The target is an ACT domain-containing protein from Bacillota.

Target sequence: MSIKQLSILIPNEKGALAEITETFCEANIDVRALSVSDTSEYGILRTVVDDAEKAVKCLEEKGIVAKQSDILAINPEDRRGSLTAIFKLLGENDINIDYIYSFVVRQNEAQYFVLKVDDIMKAEALLEKKGVEVIKSI

Starting minibinder sequence: MNEEKLEKFKKVLFEKGRKEGFSDRSIRALFKFLVKEYEKNKGESDEKGSEKMIEALKVAMKEFGNEEDYEELKDLIKKLN

A model of the two together, with the target as the first chain:
């Protein structure tokens, strides 16, 4: 079972991110990670929050386009080359990485990485077989 | 913008959005987002309005949809002028 990401359609306009994060604040939703893809006029905000279902509902009530999806989350060992080994393993097994971002877990200071891959089930199985911790909940 | 063709675009957008598991409220929000981009840019030309609407659709469909549905919807936008 994978963690959930929210994808949010935003205009590349002043205050767009503030409006979304204010919505989360008002609804008592904790933002764990975020990344913005940028285009000249529109963007996709990708975020991991503590309550994805509540977040989507709050955004829908504001007329903001959002969707949950499954995303791969990992906690690689904290040593040089750990990420490179993971990227090589996925590439050698024909798994594409569309994007990656990270966040620090306050509780244990671990750095988790969120990856959008084209075959999440295959990626999870492969990484678990190699002893990479796959994050199943936040 | 041709109202009859806009209604056809809206109908197809809702059909495809429902298949992707979106609520009608979310699909309506996307429709409004796309039309707003057309309206913002039609002052230069109807072709510019359509171009910007297609750019917005491409971003949305890359994240929320698929290539086949994007191509169908794009063709419908080109017919709005």
């Amino acid at each position: 079972m994978s963690i959930k990401q929210l994808s949010i359609l935003i205009p590349n306009e002043k205050g767009a991110l503030a409006e979304i994060t204010e919505t989360f604040c008002e609804a008592n939703i904790d933002v764990r990670a975020l990344s913005v893809s940028d285009t000249s006029e529109y963007g996709i905000l990708r975020t991991v929050v503590d309550d994805a279902e509540k977040a989507v509902k709050c955004l829908e009530e504001k007329g903001i386009v959002a969707k949950q999806s499954d995303i791969l989350a990992i906690n690689p060992e904290d040593r040089r080359g750990s990420l490179t080994a993971i990227f090589k393993l996925l590439g050698e097994n024909d798994i594409n990485i569309d994007y990656i971002y990270s966040f620090v877990v306050r509780q244990n200071e671990a750095q988790y990485f969120v990856l959008k891959v084209d075959d999440i089930m295959k990626a999870e199985a492969l990484l678990e077989k190699k002893g990479v911790e796959v994050i199943k909940s936040i | 913008m041709n109202e009859e063709k806009l209604e056809k675009f809206k109908k197809v957008l809702f059909e495809k959005g429902r298949k992707e598991g979106f609520s009608d409220r979310s699909i309506r929000a996307l429709f409004k987002f796309l039309v707003k981009e057309y309206e913002k840019n039609k002052g230069e030309s109807d072709e510019k309005g359509s171009e910007k609407m297609i750019e917005a659709l491409k971003v949305a469909m890359k994240e929320f949809g698929n290539e086949e549905d994007y191509e169908e919807l794009k063709d419908l936008i080109k017919k709005l002028n």

All structures and binding changes described here were predicted by computer, not measured in the lab.

## Variant 1

Three binder replacements, F to R at position 33, E to M at 63 and F to M at 64, weakened predicted binding. M63 spread across the target's strands but lacked glutamate's hydrogen bond to target S7 and salt bridge to target R46. R33 and M64 also lost most of the packing their aromatic predecessors had supplied. The starting design remained the reference, the best design so far.

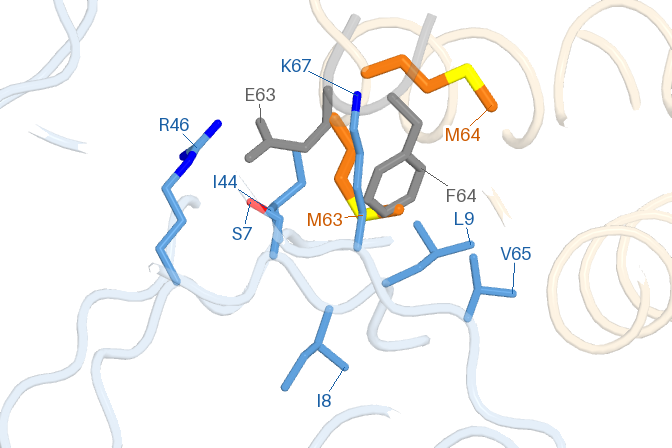
E to M at 63 and F to M at 64, with old side chains gray, new ones orange, and target residues including S7 and R46 blue. Only one of the repeated predictions is pictured each time, with dashes for its possible hydrogen bonds; the text goes by what most predictions agree on, which may be fewer bonds.

## Variant 2

With A to V at position 56, F to Y at 64 and E to L at 71, contact with the target was predicted to strengthen. Y64, in helix 3, kept much of the ring's packing and added hydrogen bonds to the target backbone at S7 and L9. These plausibly helped, though no replacement was tested alone. V56 still rested against target Y42, and L71 made no lasting contact. This variant became the reference.

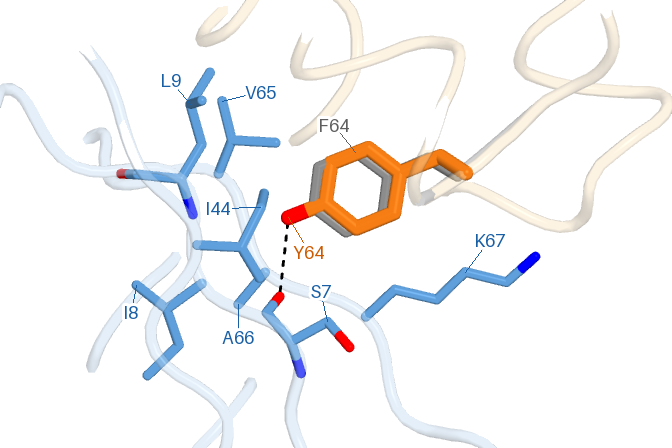
F to Y at 64, with target S7, L9, V65 and K67.

## Variant 3

When E to D at position 20, A to G at 29 and K to S at 52 entered the reference, modelled binding declined sharply. Each shorter side chain gave up a target contact: the backbone hydrogen bond with K67, packing against G63 and the salt bridge to E41, respectively. Flexible glycine may also have loosened helix 2.

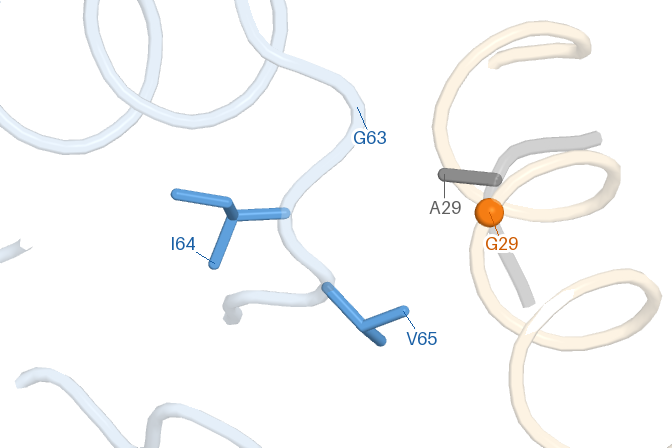
A to G at 29, with target G63, I64 and V65.

## Variant 4

Changing F to Y at position 22, A to Y at 60 and Y to N at 64 greatly weakened predicted binding. Y22 still met target K67, and Y60 filled in against target L9 and V65. N64, however, lost both backbone hydrogen bonds and most of its packing, which the extra bulk nearby apparently could not offset.

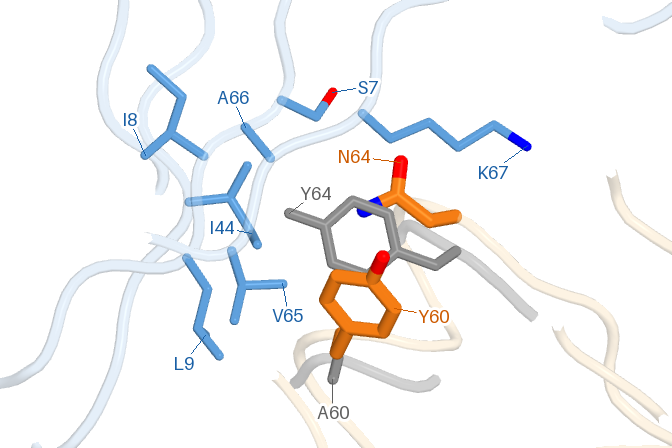
Y to N at 64 and A to Y at 60, with target S7, L9 and V65.

## Variant 5

With F to L at position 33 and V to A at 59, contact was expected to weaken. Both smaller residues still reached target Y42, but L33 released target L9 and P11, and A59 released target G43 and I44. Thinner packing from helix 3 may have contributed.

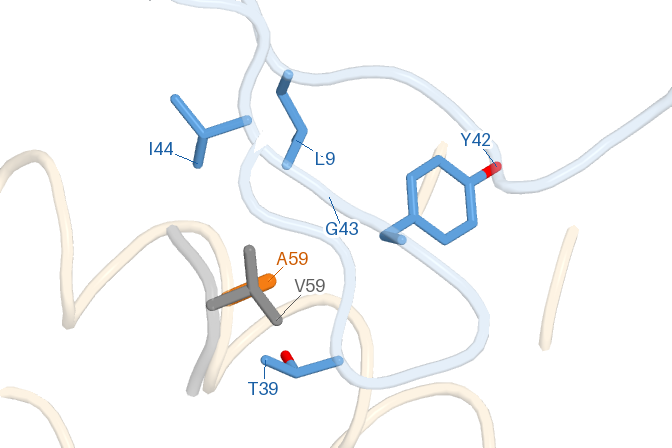
V to A at 59, with target Y42, G43 and I44.

## Variant 6

When A to Y at position 29, L to V at 30 and Y to F at 64 were introduced, computed binding fell steeply. F64 packed broadly, yet without a hydroxyl it made no hydrogen bonds to the target backbone. Y29 shifted from target G63 to I64, and binder E20 and F22 lost their hold on target K67, so the hydroxyl cannot take all the blame.

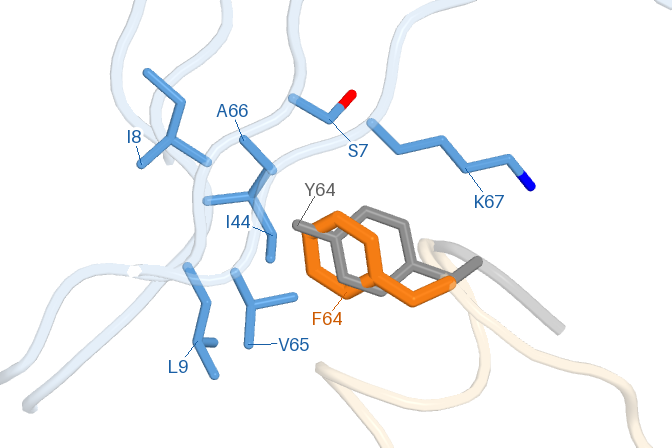
Y to F at 64, with target S7, L9 and V65.

## Variant 7

The replacements K to H at position 52, A to T at 60 and E to I at 63 weakened predicted binding severely. H52 traded the salt bridge with target E41 for a hydrogen bond, while T60 only grazed target L9. I63 retained just the packing against target I44. Losing both charge pairs was a likely cause.

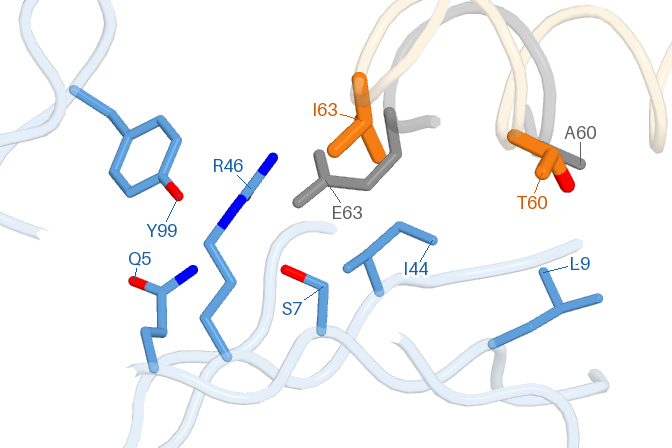
E to I at 63 and A to T at 60, with target L9, I44 and R46.

## Variant 8

With E to K at position 20, S to T at 26 and E to D at 37, contact was predicted to weaken greatly. T26 and D37 preserved hydrogen bonds to target E60 and Y42, although D37 stopped packing against the ring. K20 lost the backbone hydrogen bond with target K67, whose positive charge may also have repelled it.

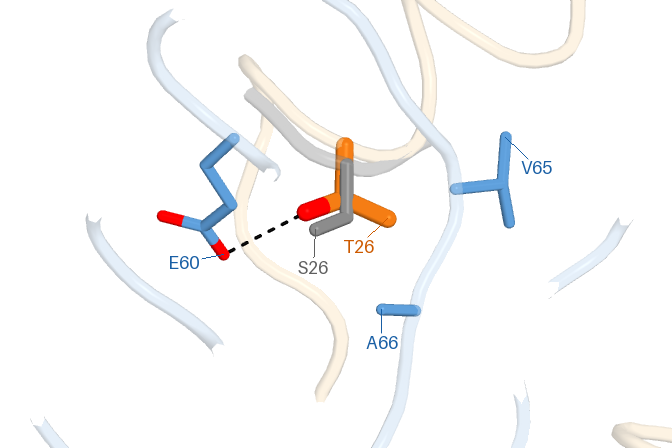
S to T at 26, with target E60, V65 and A66.

## Variant 9

When S to R at position 23, A to Y at 29 and E to Q at 63 entered the reference, modelled binding dropped sharply. The binder could not be placed reliably, leaving its new contacts unknown. S23 had hydrogen-bonded to target E60 and A29 had sat against target G63, where large residues may not fit. Neutral glutamine could not reproduce the salt bridge to target R46.

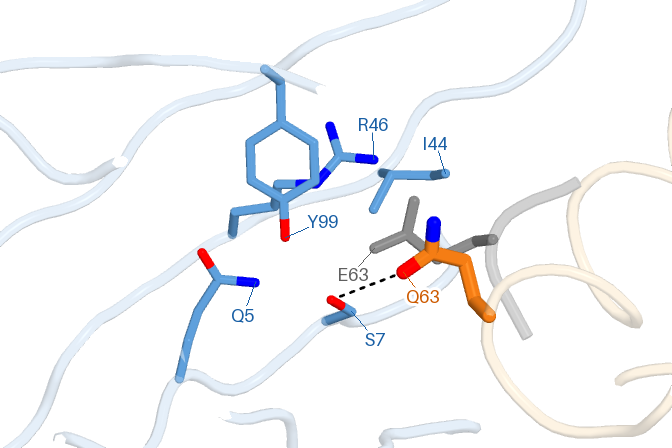
E to Q at 63, with target S7, I44 and R46.

## Variant 10

Changing L to W at position 30, V to W at 56 and V to F at 59 greatly weakened predicted binding. No dependable arrangement of the complex emerged. The original residues had already lain against target V65, Y42, G43 and I44, so three large rings may have overcrowded the interface.

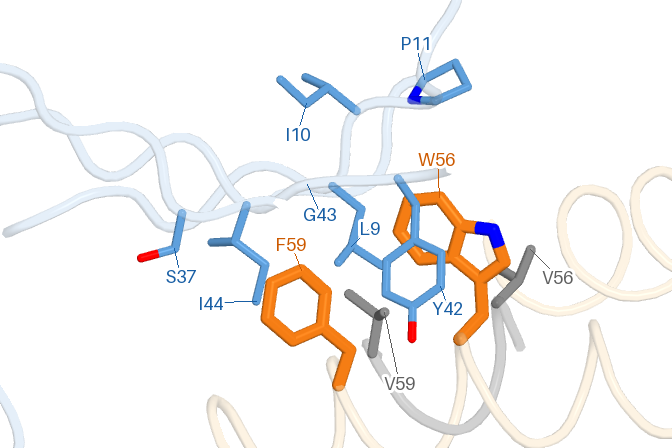
V to F at 59 and V to W at 56, with target Y42, G43 and I44.

## Variant 11

With R to N at position 25, K to R at 40 and K to W at 52, contact was expected to become far weaker. R40 gained a salt bridge to target E13, but N25 largely withdrew from target E60. W52 lay against target E41 and Y42 without lysine's charge pairing. The new bridge apparently did not compensate for these losses.

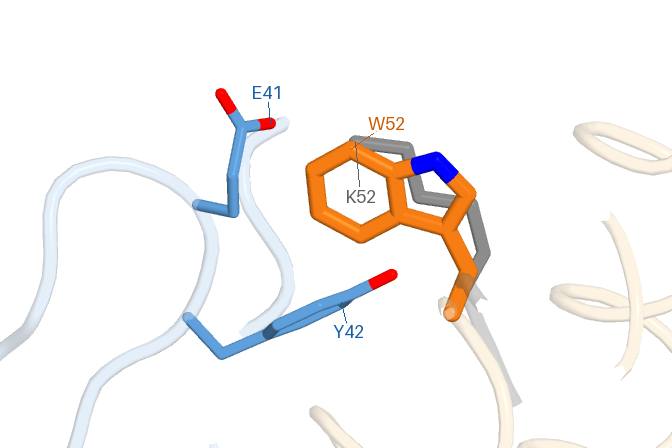
K to W at 52, with target E41 and Y42.

## Variant 12

When F to Q at position 33 and A to L at 60 were introduced, computed binding declined. Q33 exchanged aromatic packing for a hydrogen bond to target Y42. L60 pressed against target L9, while binder Y64 lost its hydrogen bond to that residue and its packing against target V65. Bulk at 60 may therefore have disturbed the neighbouring tyrosine.

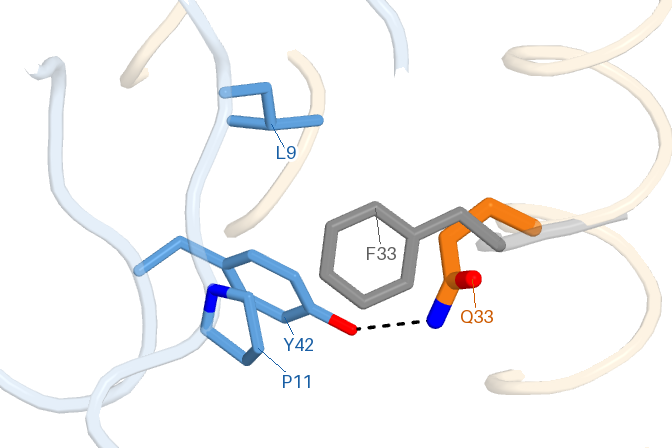
F to Q at 33, with target L9, P11 and Y42.

## Variant 13

The replacements R to A at position 25 and E to S at 37 weakened predicted binding. R25 had leaned on target E60, and E37 had both hydrogen-bonded to and packed against target Y42. Neither new residue kept a stable contact, suggesting that these helix 2 positions needed longer side chains.

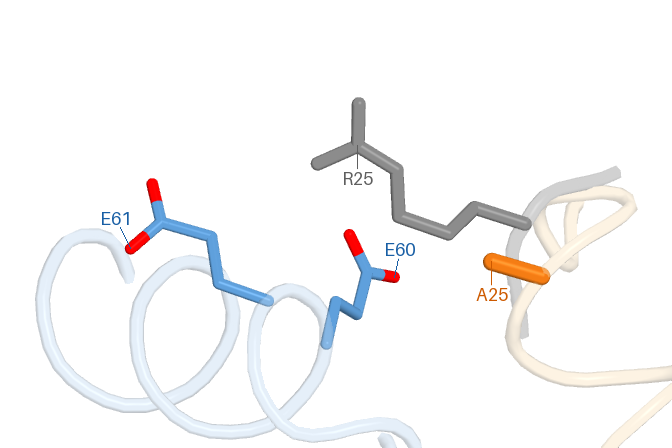
R to A at 25, with target E60 and E61.

## Variant 14

With F to L at position 22 and F to D at 33, contact was predicted to strengthen. L22 still packed against target K67, while D33 kept target Y42 but left L9 and P11, which alone does not explain a gain. Nearby, binder S26 and A29 gained packing against target V65 as binder L30 lost it, and S26 hydrogen-bonded to the backbone of target A66. Helix 2 may have settled more favorably, though neither replacement was isolated. Both were carried into the new reference.

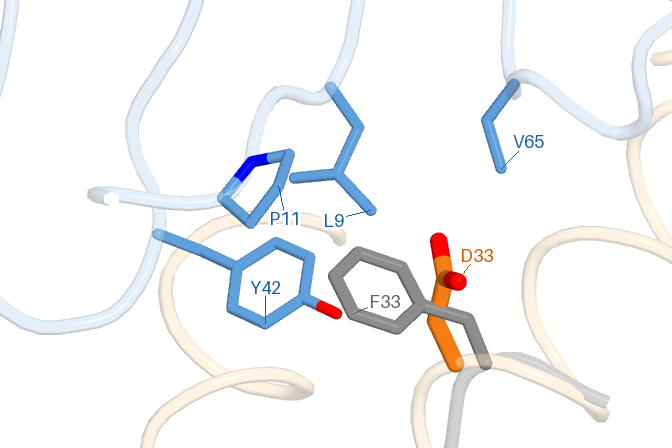
F to D at 33, with target L9, P11 and Y42.

## Variant 15

When L to I at position 30, E to Q at 37 and E to M at 63 entered this reference, modelled binding declined steeply. I30 reached target V65, and Q37 removed a negative charge beside target E41. These apparent benefits were probably outweighed as M63 lost the polar links to target S7 and R46, and binder E20 and L22 lost their contacts with target K67.

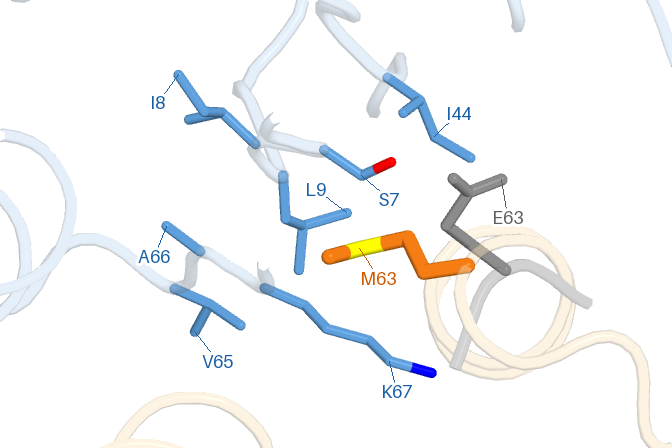
E to M at 63, with target S7, L9 and I44.

## Variant 16

Changing E to Q at position 20 and E to I at 63 greatly weakened predicted binding. Q20 preserved the backbone hydrogen bond with target K67, making position 63 the likelier cause. I63 packed against target S7, L9 and I44 but offered no hydrogen bond or salt bridge. Binder S26 and A29 also lost their packing against target V65.

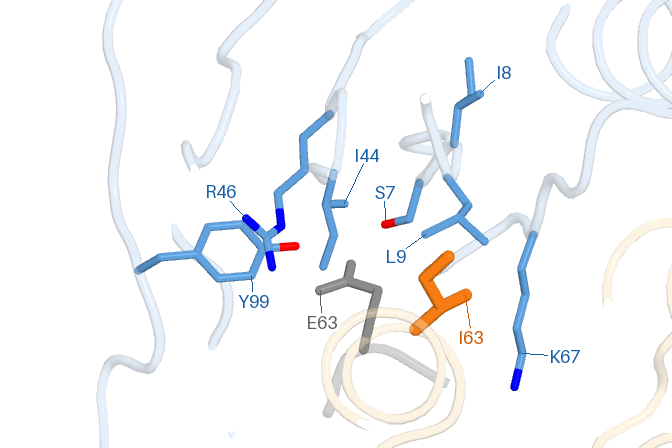
E to I at 63, with target S7, L9, I44 and R46.

## Variant 17

With S to L at position 26, K to H at 52 and V to Q at 59, contact was expected to weaken drastically. The binder's placement was too uncertain to read new contacts. Plausibly, leucine removed the hydroxyl that bonded to target E60, mostly neutral histidine paired poorly with target E41, and polar glutamine suited target I44 less well than valine.

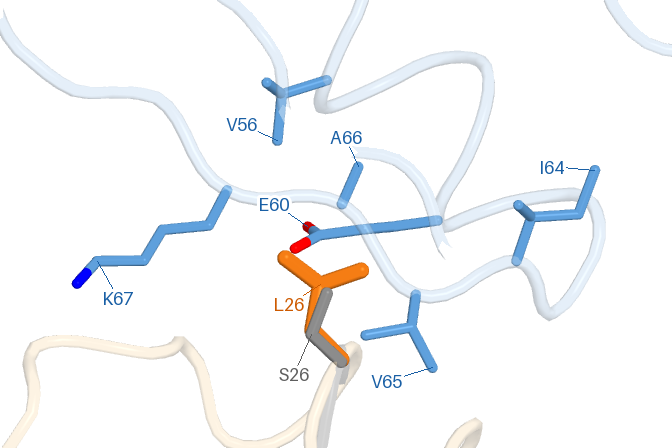
S to L at 26, laid onto the earlier design's pose, with target E60, V65 and A66.

## What the predictions favored

Variant 14 was the best overall, with far better predicted binding than the start. It carried V56, Y64 and L71 from variant 2, plus L22 and D33.

Final sequence: MNEEKLEKFKKVLFEKGRKEGLSDRSIRALFKDLVKEYEKNKGESDEKGSEKMIEVLKVAMKEYGNEEDYLELKDLIKKLN

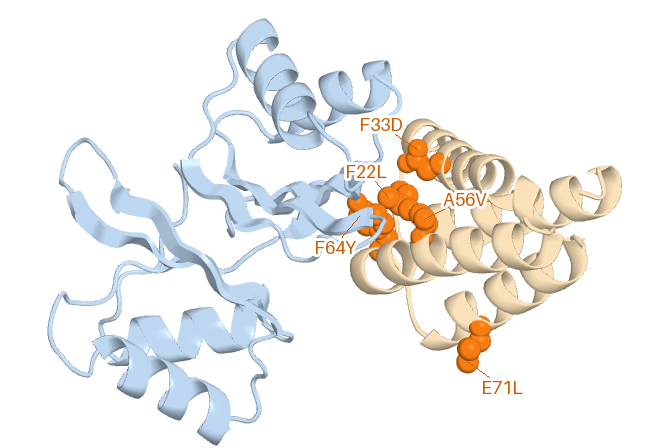
The final complex, with the target pale blue, the binder pale orange and side chains that differ from the start as orange spheres.

On binder helix 3, the predictions favored packing combined with specific polar contacts: glutamate at 63 for target S7 and R46, tyrosine at 64 for the target's strand backbone, and lysine at 52 for target E41. Compact valines at 56 and 59 suited the target stretch from Y42 to I44.

Elsewhere, they favored binder E20 and L22 against target K67, serines at 23 and 26 and a long side chain at 25 beside target E60, and alanine at 29 against target G63 to V65. Binder D33 and E37 met target Y42, with no aromatic ring required at 33.

The predictions argued against removing the charges at 52 or 63, dropping tyrosine at 64, shortening 20, 25, 37 or 59, and adding bulky residues at 26, 29, 30, 56, 59 or 60. Because replacements always came in groups, each preference remains an inference, best supported where it recurred, as at position 63.